The surface covered by this nanobody is formed by two helices and an adjoining loop, where charged side chains mix with a tyrosine and a glycine. It belongs to an FCP1 homology domain-containing protein from Chloroflexota, and the sequence shown may be a single domain of that protein.

Target: MTTVKKARKYKPLLSLDFDGVLHWYRNGWKGARYIDDEPVPGAVEFVREASQYFRIVVYSSRSSQPGGIEAMQAWMEKYGFPEVKFANDKPKAFLTIDDRAIQFNGTWFDPQELLKFKPWNKPADEED

Starting nanobody: EVQLVESGGGLVQAGGSLRLSCVASGITIGDNTLAWYRQPPGNERDWVATITKKRPYYADSVKGRFTVSRDNAKNTLYLQMNSLEPEDTATYYCWDSTNSIWGQGTLVTVSS

Predicted complex (target, then binder):
């Protein structure tokens, strides 16, 4: 008896930032081509598992700079990430993971309080 | 059962050479992305080298001294370590990214 193959489940797009999300980025900015830290712990496993539920795209400020995508691709390959796509422009994503973002809930913020924002990992080259 | 088993570690004098092997069983390594990591005594695990189906990658600290390779006929990943330094002292682990498995480790000690 031949089992009918189930229809492929729609996979929404998950947009991932690079620095401070996939890349630990403890050493700060040294140019779009220079990526000198290791992955955030669990990042490789997360992307592998998430690829079962989402199409994965990386959207980073490095993407629009010369050599940036190539550097991120090589970096992800050497750390064993599954292959992902890269976007130059903001993707139409179902959801975005970014270390410098706020989920808007319909209530506006005091702009002066926004100036106090700190990412979860403060890179060495960032000043308060 | 899928296993990675490292061997070839030992005591070696600075400037010496050593070849590590990582034999896979229960899977065929094929063109899987495979890597070597090392954990120096009392420190975190550090990436050393990766071999993909396309090319190898090396940490800056080992470029020119270490060579990663595979022999699919023997289902084995290798790490050739030349010009060893005391800072290379560590337990070396192999890792198969495709199957998300680690070996048990083999200790390398480099004495001055």

Numbering is sequential along each chain and follows no antibody scheme. Initially, the binder's CDR2 and framework Trp47 cover target Glu77, Lys78 and Tyr79, while CDR3 reaches Tyr79, Gly80 and Arg48. All structures and outcomes here come from computer prediction, not from an assay. Each design adds one binder mutation to the reference, the best design up to that point.

## Design 1: S97E

Binder Ser97, in CDR3, hydrogen-bonds to target Arg48 and the Gly80 backbone, and rests against Gly80. S97E is strongly disfavored by the calculation, and no reliable pose emerges. Glutamate could in principle pair with Arg48, but it is probably too long for this close approach to the target backbone.

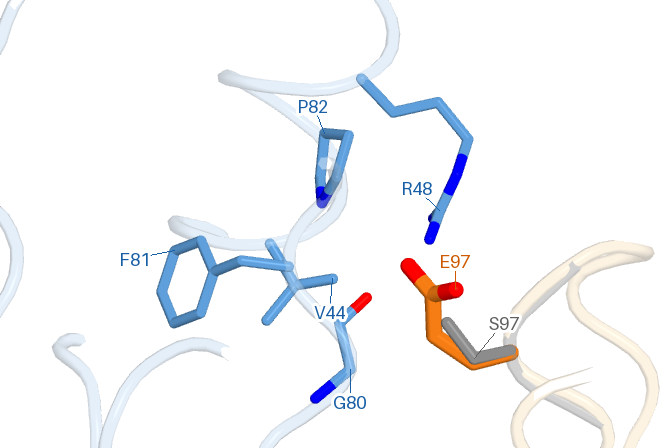
S97E overlaid on the reference pose near target Arg48 and Gly80, with the old side chain gray, the new one orange and target residues blue. These views use one predicted model apiece and draw its polar contacts as dashes; some don't hold up in repeat predictions, and the text doesn't count them.

## Design 2: Y57N

Y57N replaces a CDR2 tyrosine that hydrogen-bonds to target Glu77 and lies against Glu77 and Lys78. The variant is a much poorer predicted binder and cannot be placed with confidence. Asparagine can still form hydrogen bonds, but likely lacks the ring's reach and packing surface.

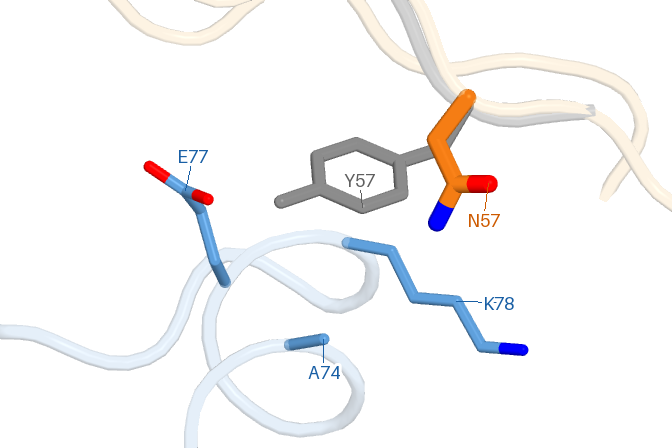
Y57N overlaid on the reference pose, with target Ala74, Glu77 and Lys78.

## Design 3: Y57F

Y57F removes only the hydroxyl from the same tyrosine, its hydrogen-bonding group toward target Glu77. This design outperforms in silico and becomes the reference. Phe57 still lies against Glu77 and Lys78, while Glu77 gains a hydrogen bond from binder Thr52 and a salt bridge with binder Arg55. Removing the hydroxyl may free the carboxylate for these partners.

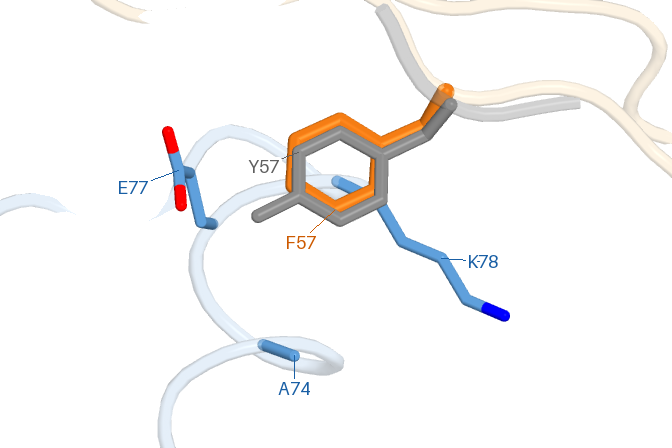
Y57F beside target Ala74, Glu77 and Lys78.

## Design 4: S100R

Binder Ser100, in CDR3, only grazes target Glu45. S100R is predicted to diminish binding sharply, and the pose becomes uncertain. Although arginine complements the charge of Glu45, target Arg48 is also close and may repel it.

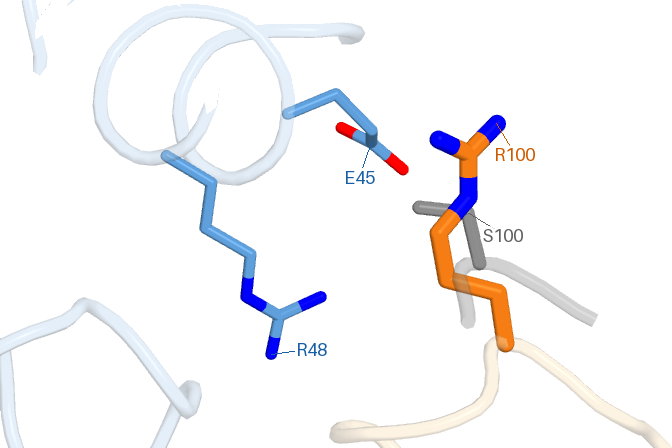
S100R with target Glu45 and Arg48.

## Design 5: K54Y

K54Y alters a CDR2 lysine in marginal contact with target Glu77 and Glu83. The mutation is predicted to be highly damaging, leaving no dependable model of the complex. So light a contact hardly explains the loss, though a positive charge may help near two glutamates even without close pairing.

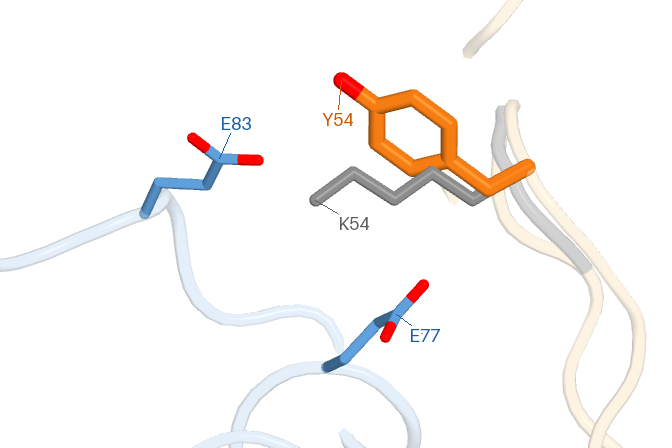
K54Y overlaid on the reference pose, with target Glu77 and Glu83.

## Design 6: R55K

Binder Arg55, in CDR2, forms the salt bridge with target Glu77, and R55K keeps its positive charge. The calculation strongly disfavors the change and settles on no clear pose. Charge alone seems insufficient: lysine is shorter and lacks the flat guanidinium group that can offer a carboxylate two hydrogen bonds.

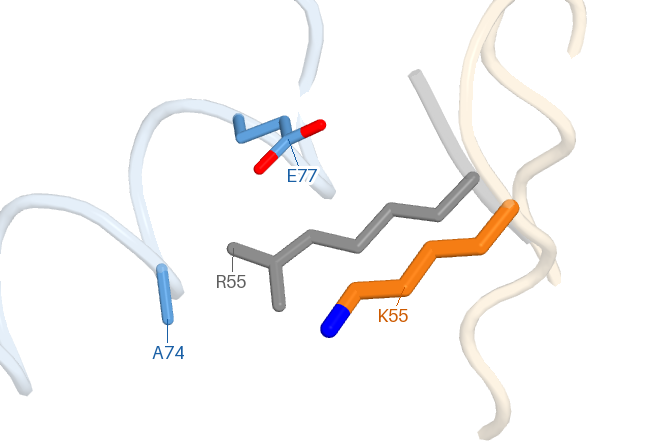
R55K beside target Ala74 and Glu77.

## Design 7: R55H

R55H puts an imidazole ring in place of the arginine paired with target Glu77. It underperforms by a wide margin in silico, again without a trustworthy pose. Histidine is shorter still and mostly uncharged at neutral pH, so both substitutions suggest a need for arginine's reach and geometry.

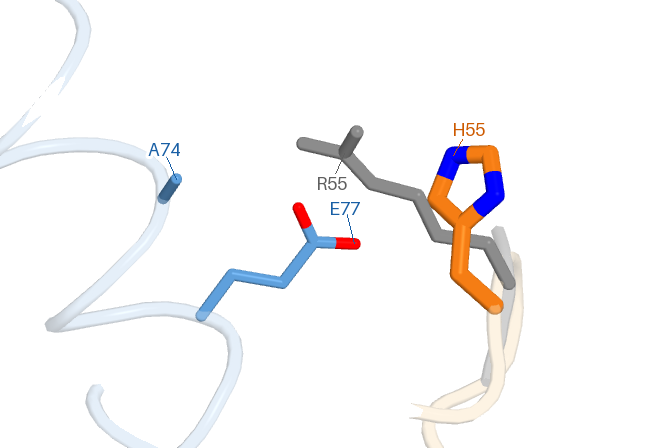
R55H beside target Ala74 and Glu77.

## Design 8: F57T

Binder Phe57 lies across target Glu77 and Lys78, and F57T exchanges its ring for a short, branched side chain. The result is a far poorer predicted binder whose placement is unresolved. Like asparagine, threonine is probably too small and polar to cover the aliphatic stems of these two residues.

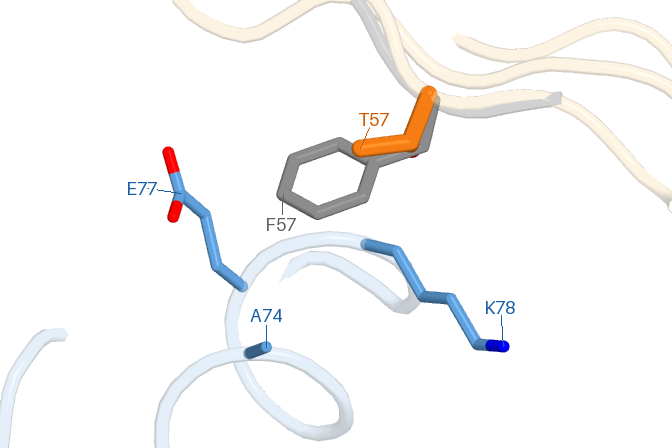
F57T overlaid on the reference pose, with target Ala74, Glu77 and Lys78.

## Design 9: S100Y

S100Y places an aromatic ring where the binder's serine brushes target Glu45. This design is disfavored by the calculation, though less severely than S100R. Tyr100 does press against Glu45, so added contact is not enough in itself. The large, rigid ring may fit this spot awkwardly.

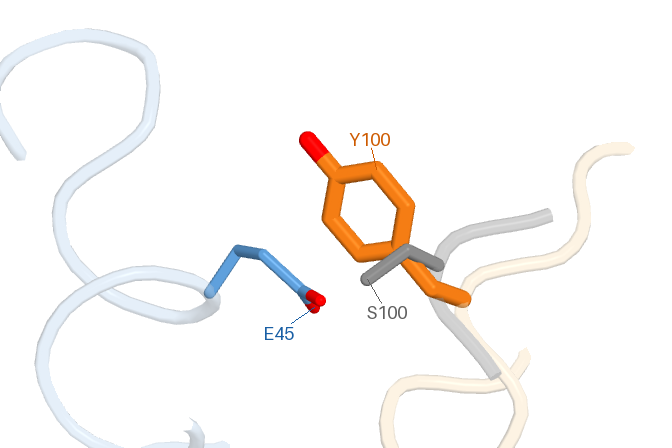
S100Y with target Glu45.

## Design 10: W95F

In the current reference, binder Trp95 of CDR3 sits against target Val44. W95F, which substitutes a smaller aromatic ring, is predicted to diminish binding greatly, and no convincing pose remains. The larger indole may be needed to reach Val44 or to support the CDR3 loop.

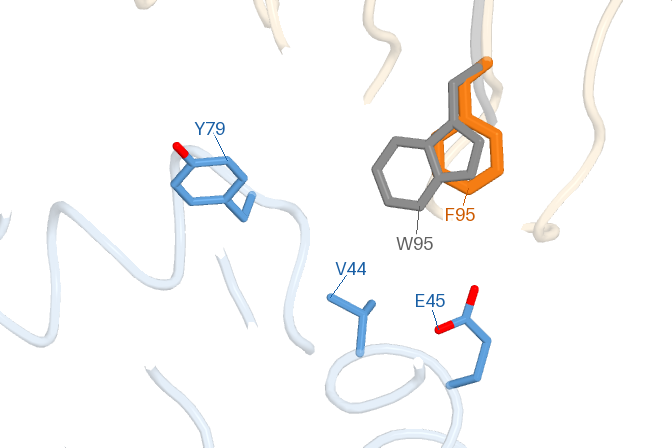
W95F with target Val44, Glu45 and Tyr79.

## Design 11: S100I

S100I introduces a branched aliphatic side chain at the serine that skims target Glu45. It is predicted to boost binding and is carried forward in the reference. Ile100 nestles against Glu45. Since tyrosine also makes this contact, the advantage likely lies in a compact nonpolar shape, which also avoids the charge of arginine.

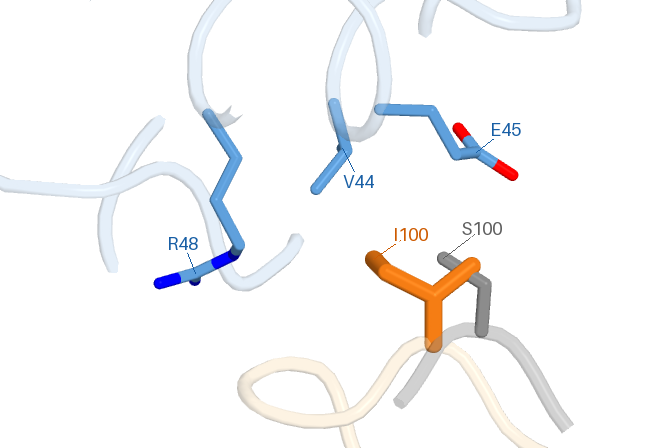
S100I with target Val44, Glu45 and Arg48.

## Design 12: T98F

Binder Thr98, in CDR3, makes only glancing contact with target Arg48. T98F underperforms heavily in silico and yields no reliable complex. The contacts offer little explanation, although a bulky ring could disturb the loop next to binder Ser97.

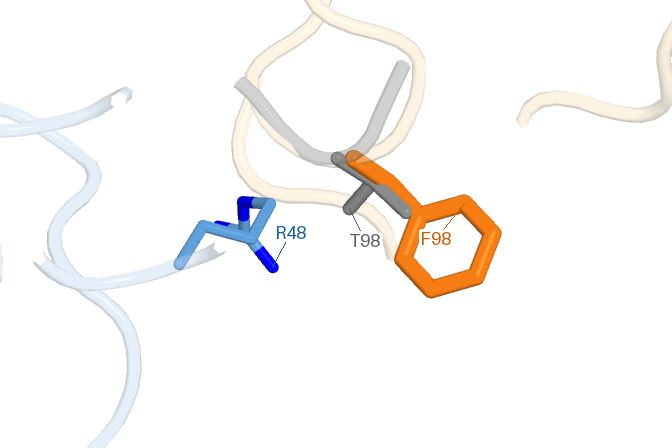
T98F overlaid on the reference pose, with target Arg48.

## Design 13: K54Y

K54Y is now applied to the reference containing Ile100, in which binder Lys54 forms a salt bridge with target Glu83. Once more the mutation is predicted to be very damaging, and the pose is uncertain. Tyrosine cannot keep that bridge, but it also fared badly when the bridge was absent. Loss of charge near the acidic residues, or poor accommodation of the ring, would fit both results.

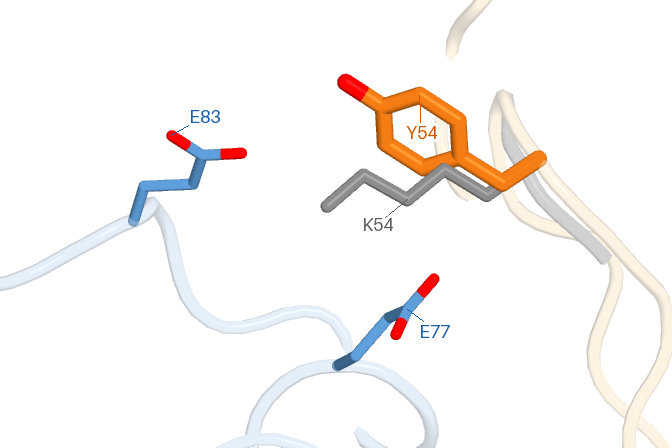
K54Y overlaid on the Ile100 reference pose, with target Glu77 and Glu83.

## Design 14: A35L

A35L enlarges a CDR1 alanine that has no consistent contact with the target. The variant is a better predicted binder and takes over as the reference. Leu35 reaches target Tyr79, probably filling space beside the ring that alanine leaves empty. Elsewhere, binder Ser97 recovers its hydrogen bond to the Gly80 backbone, missing in the preceding reference, while the bridge from binder Lys54 to Glu83 is lost. That bridge therefore appears dispensable.

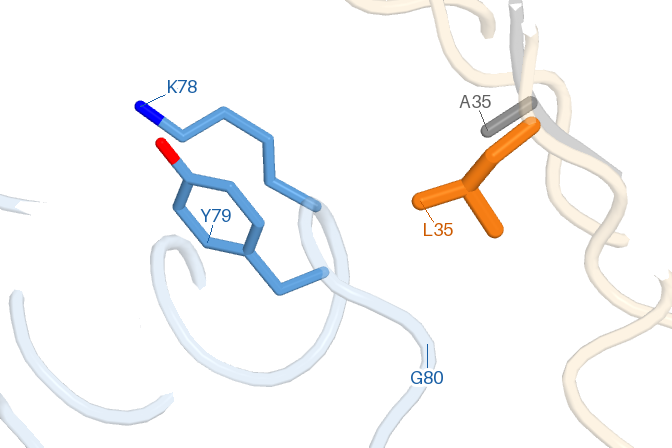
A35L with target Lys78, Tyr79 and Gly80.

## Design 15: T50V

Binder Thr50, in CDR2, touches target Lys78 and hydrogen-bonds to its backbone. T50V swaps the hydroxyl for a methyl group and is strongly disfavored by the calculation, with no well-defined pose. Because the two side chains are nearly the same shape, the lost hydrogen bond is the likely cause.

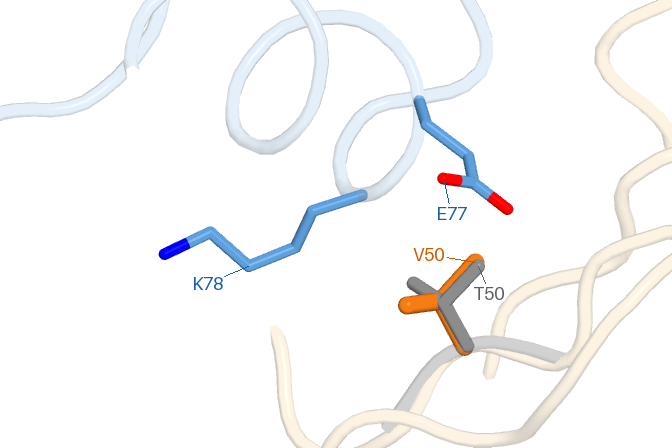
T50V overlaid on the reference pose, with target Glu77 and Lys78.

## Design 16: W95I

W95I replaces the tryptophan resting on target Val44 with an aliphatic residue. This design is a poorer predicted binder and is not retained. Ile95 makes no lasting target contact, and the return of the salt bridge between binder Lys54 and target Glu83 does not compensate. As with phenylalanine, a smaller hydrophobic side chain seems unable to stand in for the indole.

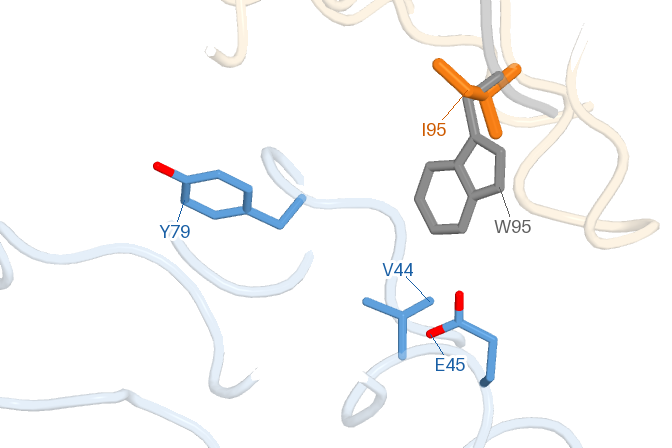
W95I with target Val44, Glu45 and Tyr79.

## Resulting design and target preferences

The best design overall is design 14, carrying A35L+Y57F+S100I. It far outperforms the starting nanobody in silico, and its interface is modelled with confidence.

Final nanobody: EVQLVESGGGLVQAGGSLRLSCVASGITIGDNTLLWYRQPPGNERDWVATITKKRPFYADSVKGRFTVSRDNAKNTLYLQMNSLEPEDTATYYCWDSTNIIWGQGTLVTVSS

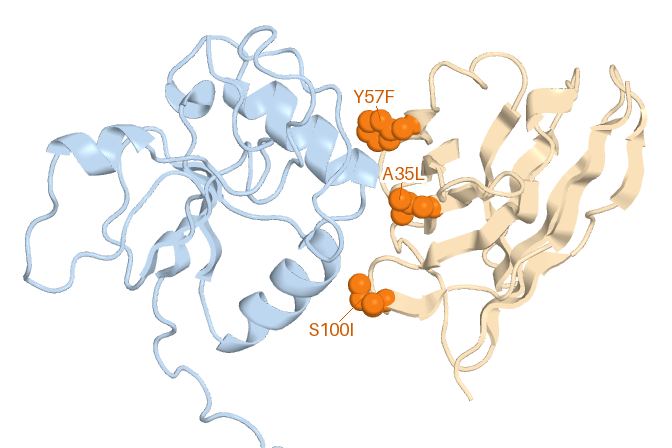
The whole final complex, with the target pale blue, the binder pale orange and the side chains that differ from the start as orange spheres.

Around target Glu77 and Lys78, the predictions favor aromatic packing combined with well-placed polar groups. Binder position 57 does best with phenylalanine, leaving Glu77 to pair with Arg55 and Thr52, while position 50 needs its hydroxyl for the Lys78 backbone. Lysine is preferred over tyrosine at binder position 54, even though its salt bridge comes and goes.

Across the rest of the site, the predictions favor nonpolar side chains of fitting size. Binder Leu35 joins Trp47 on target Tyr79, Trp95 covers Val44, and Ile100 lies against Glu45 and Arg48. A small serine suits binder position 97, where it hydrogen-bonds to Arg48 through its own backbone and also to the backbone of Gly80, a residue that binder Thr33 touches as well.

The calculations argue against small polar residues at binder position 57, smaller hydrophobic residues at 95, and bulky aromatics at 98 or 100. They also disfavor charges added simply to match a neighbor, such as Glu97 or Arg100, and seemingly conservative swaps that alter a key polar contact, such as R55K or T50V.